# Swapping side chains in a minibinder against a CBS domain-containing protein

The surface this binder covers has two main parts. One is a helix near the target's C-terminus, where nonpolar side chains sit among arginines and lysines. The other is a patch of strands, loops and a short helical stretch, with several exposed hydrophobic groups. The target is a CBS domain-containing protein from Chloroflexota, and the binder is an 86-residue minibinder whose first helix lies on the patch while its second and third meet the target helix.

Target sequence: MKPLLVRDLMTVGVPTCPADTPLVDLVRTMLERNWEAVVVLDGKDGQAIGVVSQDEIVQAYIRPNARSLTAQDVMSDGVPSIPPDIPVTAAAGIMRDRGVRTLFLMHNAAGIIYPAAYISYWHILRHLAARDESELADLGIAADRQSPIETFKQKRDAARRRVQTRAKE

Starting binder: HETKEEIKERVEKELIEIHKRLVKIYFNHNPLSDEELEEIIDRLDDLRIEFTNADGPDEDDEEVIQVFEQLDAVFNVLFEVIDMPQ

The predicted pose of the binder on its target:
Amino acid sequence: MKPLLVRDLMTVGVPTCPADTPLVDLVRTMLERNWEAVVVLDGKDGQAIGVVSQDEIVQAYIRPNARSLTAQDVMSDGVPSIPPDIPVTAAAGIMRDRGVRTLFLMHNAAGIIYPAAYISYWHILRHLAARDESELADLGIAADRQSPIETFKQKRDAARRRVQTRAKE
Amino acid sequence: HETKEEIKERVEKELIEIHKRLVKIYFNHNPLSDEELEEIIDRLDDLRIEFTNADGPDEDDEEVIQVFEQLDAVFNVLFEVIDMPQ
């Protein structure tokens, strides 16, 4: 039996925000979107410079000035990264050892380090609770994945439909 | 006359710039017009077409997969921008 790899379980796409984002606005978005963590981008180059997780928000909440802070003020420095080709059990060990709940896959796109995917405690729970591979079909594992070109076309067409729908409202 | 690697690098760089623009719009509450959104959607499709036509991409190639993952990340933010109150 092959070991399950990070690429087989991860979620493609990473929430991001600018460094100067007010914390309250970020938290509202995280609640609305059910985001566990957000990668903070440098406004100059779009480089990933840190992470705001639920842990950073709780630590900021204790402070009397929390409502005046920005993402950069509360973020942890750096983005805890992981290669896609390691076992999920190894990724879980890294989460424990580094004291983080989310690890990120970072791409180097033309010299710019860019967050592409993530794996978190939630993915570990989903894998542990799954009765079979069909319960994980929305994640990067086991079932035949849809062609990347077909996935792109579906998202393109969905985006066009959403634009047309909002124009009627 | 661009090589396959040069096309990939140029496409990736532009996708990063589009992503950064969309993130700023989303968090600054500066909604885009319908025309601006359609232009972004069309540009993303043009970039995908340009990349896939560079010597017939292999969808199992890790570098091809990486570009489509980047496109996916950009669409995730684009949907949030489309759904913003105007």

All structures and outcomes here are computed predictions, so experiments could show something different. Each trial makes one or more swaps in the template, meaning the best design so far, and is compared with it.

## Trial 1

Aspartate 42 to glutamate, glutamate 80 to glutamine and isoleucine 82 to leucine together leave the calculation indifferent. Binder Glu42 keeps the salt bridge to target Arg160, but neutral Gln80 gives up the one to target Arg33. Binder Leu82 covers the same helical surface as isoleucine, without the backbone hydrogen bond to target Arg166. The template stays.

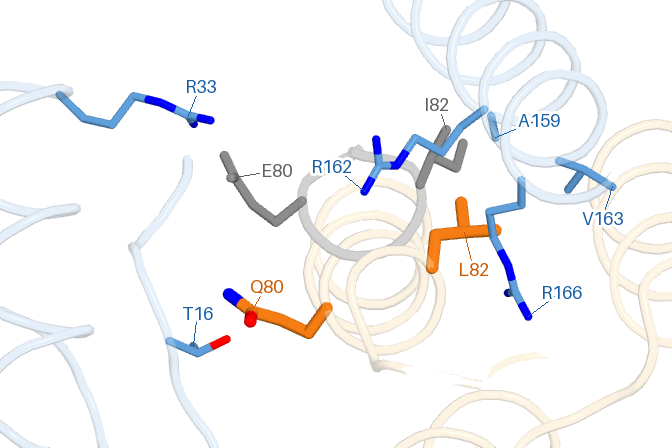
Isoleucine 82 to leucine and glutamate 80 to glutamine, with old side chains gray, new ones orange, and target residues including Arg33, Val163 and Arg166 blue. The close-ups each come from a single predicted structure, whose polar contacts are dashed; the text follows the consensus of the predictions, so the two can differ.

## Trial 2

Valine 23 to alanine makes no real difference and is not kept. In helix 1, valine rests against target Thr16, Cys17 and Pro18, whereas alanine only grazes Pro18. That packing appears dispensable here.

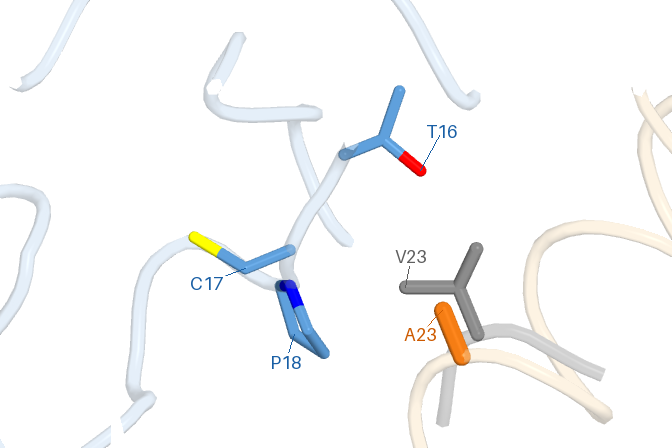
Valine 23 to alanine beside target Thr16, Cys17 and Pro18.

## Trial 3

Glutamine 70 to leucine, aspartate 72 to isoleucine and asparagine 76 to aspartate, all in helix 3, are strongly favored by the calculation. Binder Leu70 offers target Tyr114 a more hydrophobic partner. Ile72 trades a salt bridge with target Lys155 for packing against target Thr151 and that same lysine, while binder Asp76 takes over the bridge.

Lysine has a nonpolar stem and a charged tip, and this arrangement plausibly suits both. No single swap can be credited, and all three enter the template.

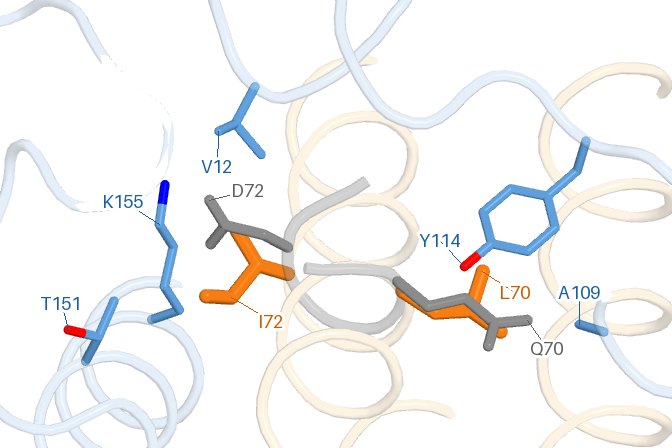
Aspartate 72 to isoleucine and glutamine 70 to leucine, with target Tyr114, Thr151 and Lys155.

## Trial 4

With isoleucine 16 to leucine, aspartate 34 to asparagine and phenylalanine 79 to alanine, the design comes out about level, so the template stands. Binder Leu16 still meets target Ala109 and Ile112 and adds Tyr114. In helix 2, Asn34 holds target Arg166 by a hydrogen bond in place of a salt bridge. Ala79 loses the ring's contact with the target helix, a loss that is either cheap or offset by the other swaps.

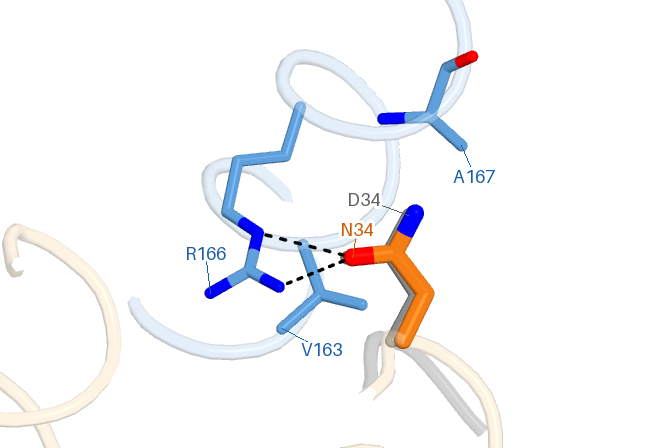
Aspartate 34 to asparagine near target Val163, Arg166 and Ala167.

## Trial 5

Isoleucine 16 to lysine is strongly disfavored by the calculation. This helix 1 residue leaves target Ala109 and Ile112 to hydrogen-bond with the backbone of target Ala110, and the binder shifts position. A charged group is probably a poor replacement on this nonpolar spot.

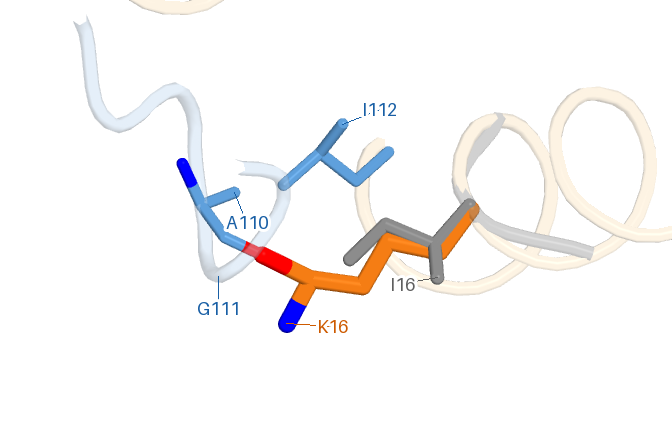
Isoleucine 16 to lysine near target Ala110, Gly111 and Ile112, with the old binder overlaid on the new pose.

## Trial 6

The combination of aspartate 45 to alanine, glutamate 59 to methionine and isoleucine 72 to aspartate is disfavored. Binder Ala45 cannot form the salt bridge to target Arg156. Loop residue Met59 keeps contact with target Ile149 but loses Pro148 and the hydrogen bond to Ser147. Binder Asp72 pairs with target Lys155 again, at the expense of isoleucine's packing. Any of these losses could contribute.

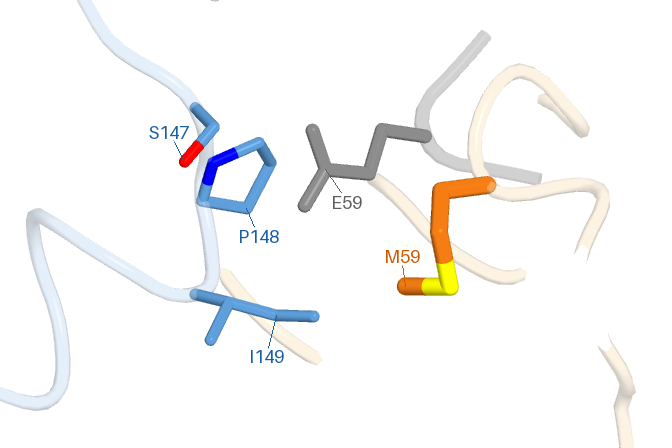
Glutamate 59 to methionine beside target Ser147, Pro148 and Ile149.

## Trial 7

Leucine 32 to glutamine, serine 33 to threonine and phenylalanine 68 to leucine are heavily disfavored as a set. The two loop positions meet target Arg166 much as before. In helix 3, Leu68 retains target Pro148 and Ile149 but no longer reaches Phe152. Losing that aromatic pairing may matter, though the loop swaps could share the blame.

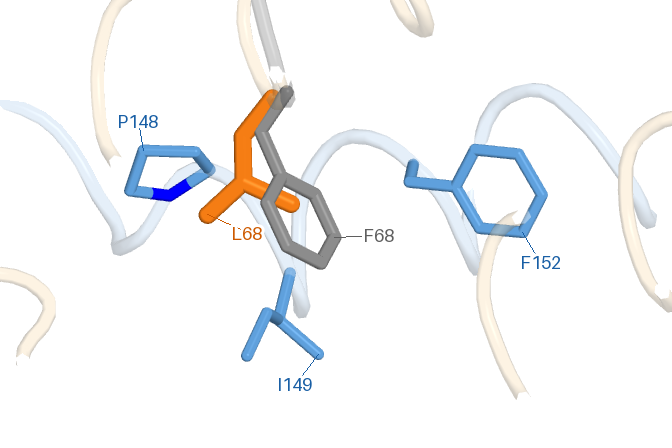
Phenylalanine 68 to leucine with target Pro148, Ile149 and Phe152.

## Trial 8

Leucine 32 to isoleucine, on its own, is disfavored by the calculation. The binder's backbone hydrogen bond to target Arg166 survives, so the contacts do not explain the result.

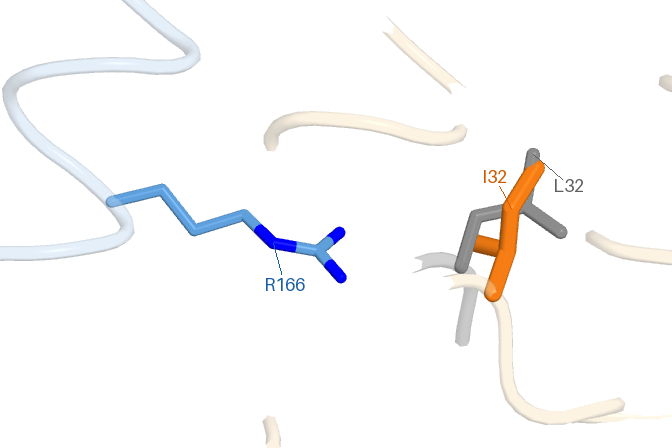
Leucine 32 to isoleucine next to target Arg166.

## Trial 9

Glutamate 80 to glutamine now comes alone, and the calculation disfavors it. The salt bridge from helix 3 to target Arg33 disappears, and glutamine finds no lasting partner. The charge seems useful in this template. In trial 1, the accompanying swaps or the different background may have hidden the cost.

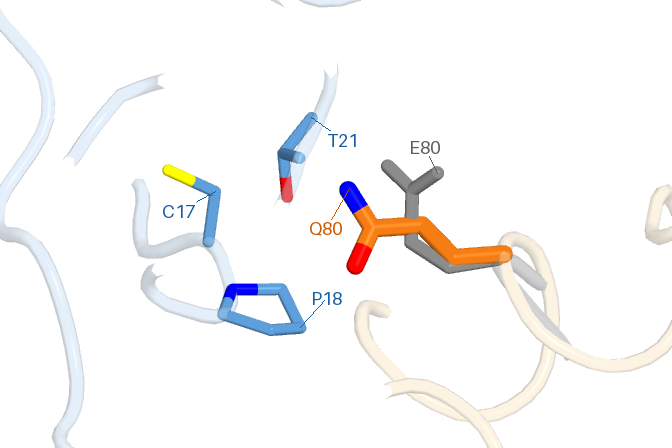
Glutamate 80 to glutamine with target Cys17, Pro18 and Thr21, the old binder overlaid on the new pose.

## Trial 10

Phenylalanine 27 to tryptophan is favored by a wide margin and joins the template. From helix 1, both rings nestle against target Cys17, Pro18, Thr21, Leu26, Thr29 and Trp35. Tryptophan also hydrogen-bonds to the backbone of target Thr16. Its larger ring and NH donor likely suit a hydrophobic site with a backbone carbonyl at its edge.

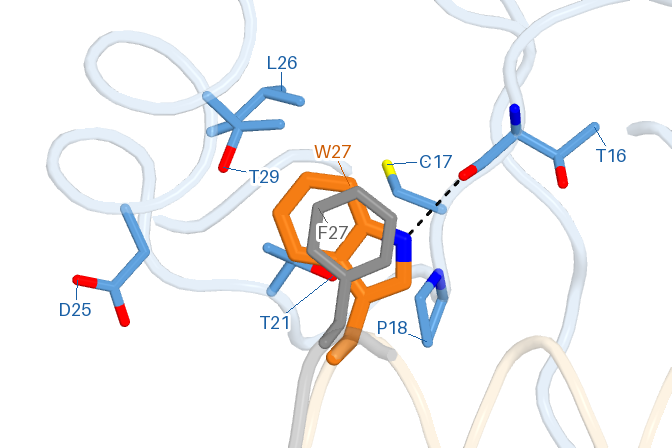
Phenylalanine 27 to tryptophan among target Thr16, Cys17, Pro18, Thr21, Leu26 and Thr29.

## Trial 11

Isoleucine 16 to threonine, tryptophan 27 to asparagine and arginine 48 to histidine give a strongly disfavored design. Binder Thr16 keeps target Ile112 but loses Ala109 and Tyr114. Binder Asn27 leaves the tryptophan site for target Gly43. His48 still touches target Phe152 and removes a like-charge approach to target Arg156, but any relief seems outweighed by the lost helix 1 packing.

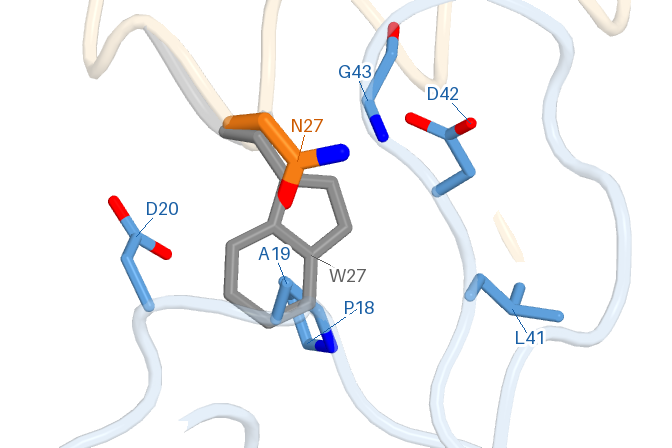
Tryptophan 27 to asparagine near target Pro18, Leu41 and Gly43, with the old binder overlaid on the new pose.

## Trial 12

Tryptophan 27 to serine, leucine 70 to phenylalanine and aspartate 76 to leucine are sharply disfavored by the calculation. Small binder Ser27 touches only target Gly43, and Leu76 cannot pair with the charge of target Lys155. Binder Phe70 keeps target Tyr114 and adds Ala109, apparently too little to make up for the missing tryptophan and salt bridge.

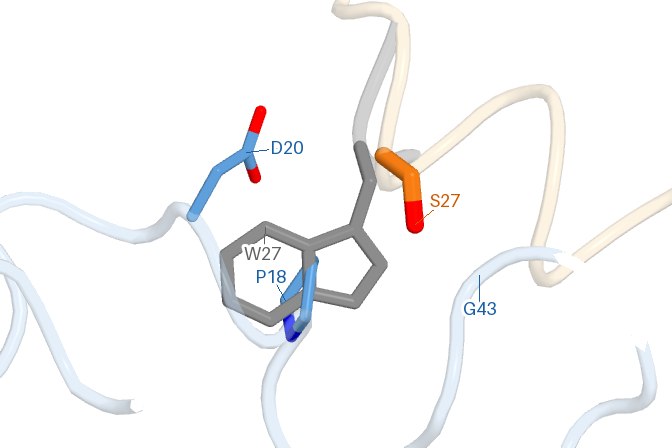
Tryptophan 27 to serine near target Pro18, Asp20 and Gly43, with the old binder overlaid on the new pose.

## Trial 13

Glutamate 69 to tyrosine is neither favored nor disfavored, and the template keeps glutamate. This helix 3 position exchanges a hydrogen bond to target His107 for contact with target Val12 and Ile141, including a hydrogen bond to the latter's backbone. The trade appears roughly even.

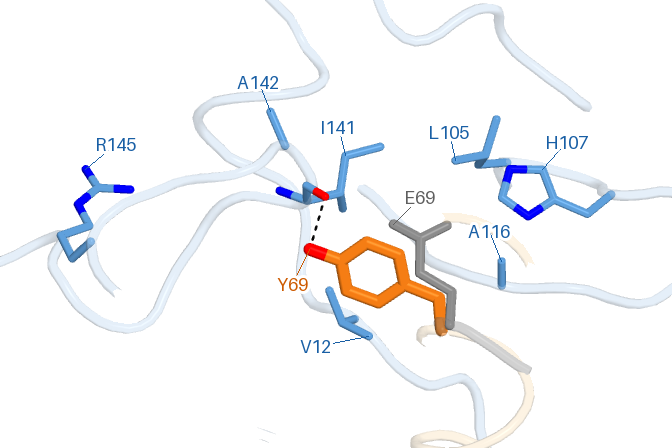
Glutamate 69 to tyrosine with target Val12, His107 and Ile141.

## Trial 14

Combining isoleucine 16 to tyrosine, phenylalanine 68 to isoleucine and aspartate 83 to asparagine is strongly disfavored. Binder Tyr16 gains a hydrogen bond to the backbone of target Gly46 but leaves Ala109. Binder Ile68 misses target Phe152, and Asn83 turns the salt bridge with target Arg162 into a hydrogen bond. Their separate costs cannot be told apart.

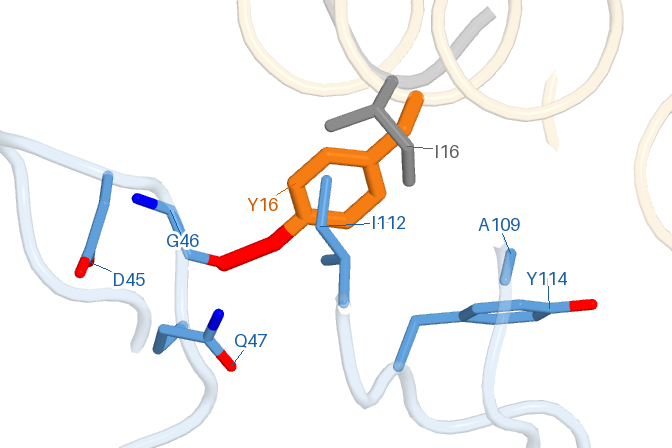
Isoleucine 16 to tyrosine among target Gly46, Ala109, Ile112 and Tyr114.

## Trial 15

Isoleucine 16 to methionine, phenylalanine 68 to isoleucine and glutamine 86 to glutamate are together disfavored by the calculation. Binder Met16 preserves isoleucine's partners. Ile68 again lacks target Phe152, and terminal Glu86 lets go of target Arg166 despite their opposite charges. These losses are plausible causes, though neither is isolated.

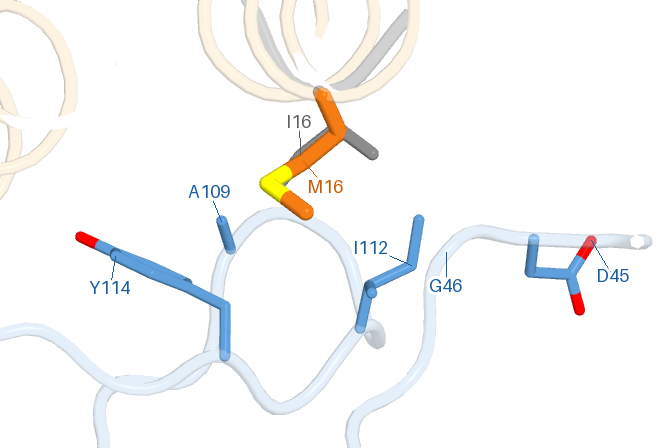
Isoleucine 16 to methionine beside target Ala109, Ile112 and Tyr114.

## Trial 16

Isoleucine 16 to arginine is disfavored by a large margin. Arginine hydrogen-bonds to the backbone of target Asp45 and keeps target Ile112, but loses Ala109 and Tyr114. As with lysine, a new polar bond apparently cannot repay the lost hydrophobic contact.

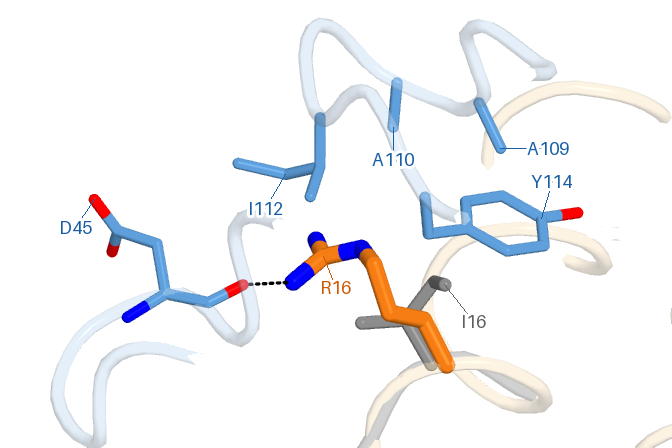
Isoleucine 16 to arginine with target Asp45, Ala109, Ile112 and Tyr114.

## What this target wants from a binder

Best design overall: HETKEEIKERVEKELIEIHKRLVKIYWNHNPLSDEELEEIIDRLDDLRIEFTNADGPDEDDEEVIQVFELLIAVFDVLFEVIDMPQ

It carries Trp27, Leu70, Ile72 and Asp76 from trials 3 and 10. The calculation strongly favors it over the start, and its interface is predicted with confidence.

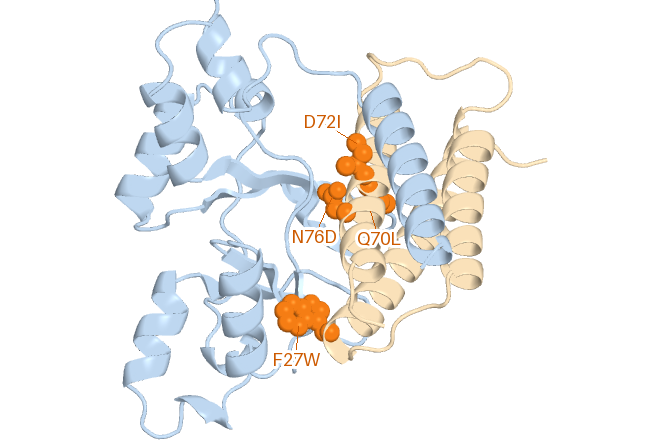
The whole final complex, with the target pale blue, the binder pale orange, and side chains that differ from the start as orange spheres.

On binder helix 1, the predictions favor tryptophan at 27, combining broad packing with a hydrogen bond to the target backbone, and an aliphatic residue such as isoleucine at 16. On helix 3, they favor the group of Leu70 against target Tyr114 with Ile72 and Asp76 around target Lys155. Phenylalanine at binder 68 also looks preferred, since every replacement loses target Phe152 and appears in a disfavored design, though always alongside other swaps.

Acidic binder residues complement the target's arginines, with the most direct support for Glu80 opposite target Arg33. Binder positions 23 and 69 tolerate the swaps tried. For predicted binding, avoid a positive charge at 16, small polar residues at 27 and isoleucine in place of Leu32, and be wary of giving up hydrophobic packing at 16 to gain a hydrogen bond.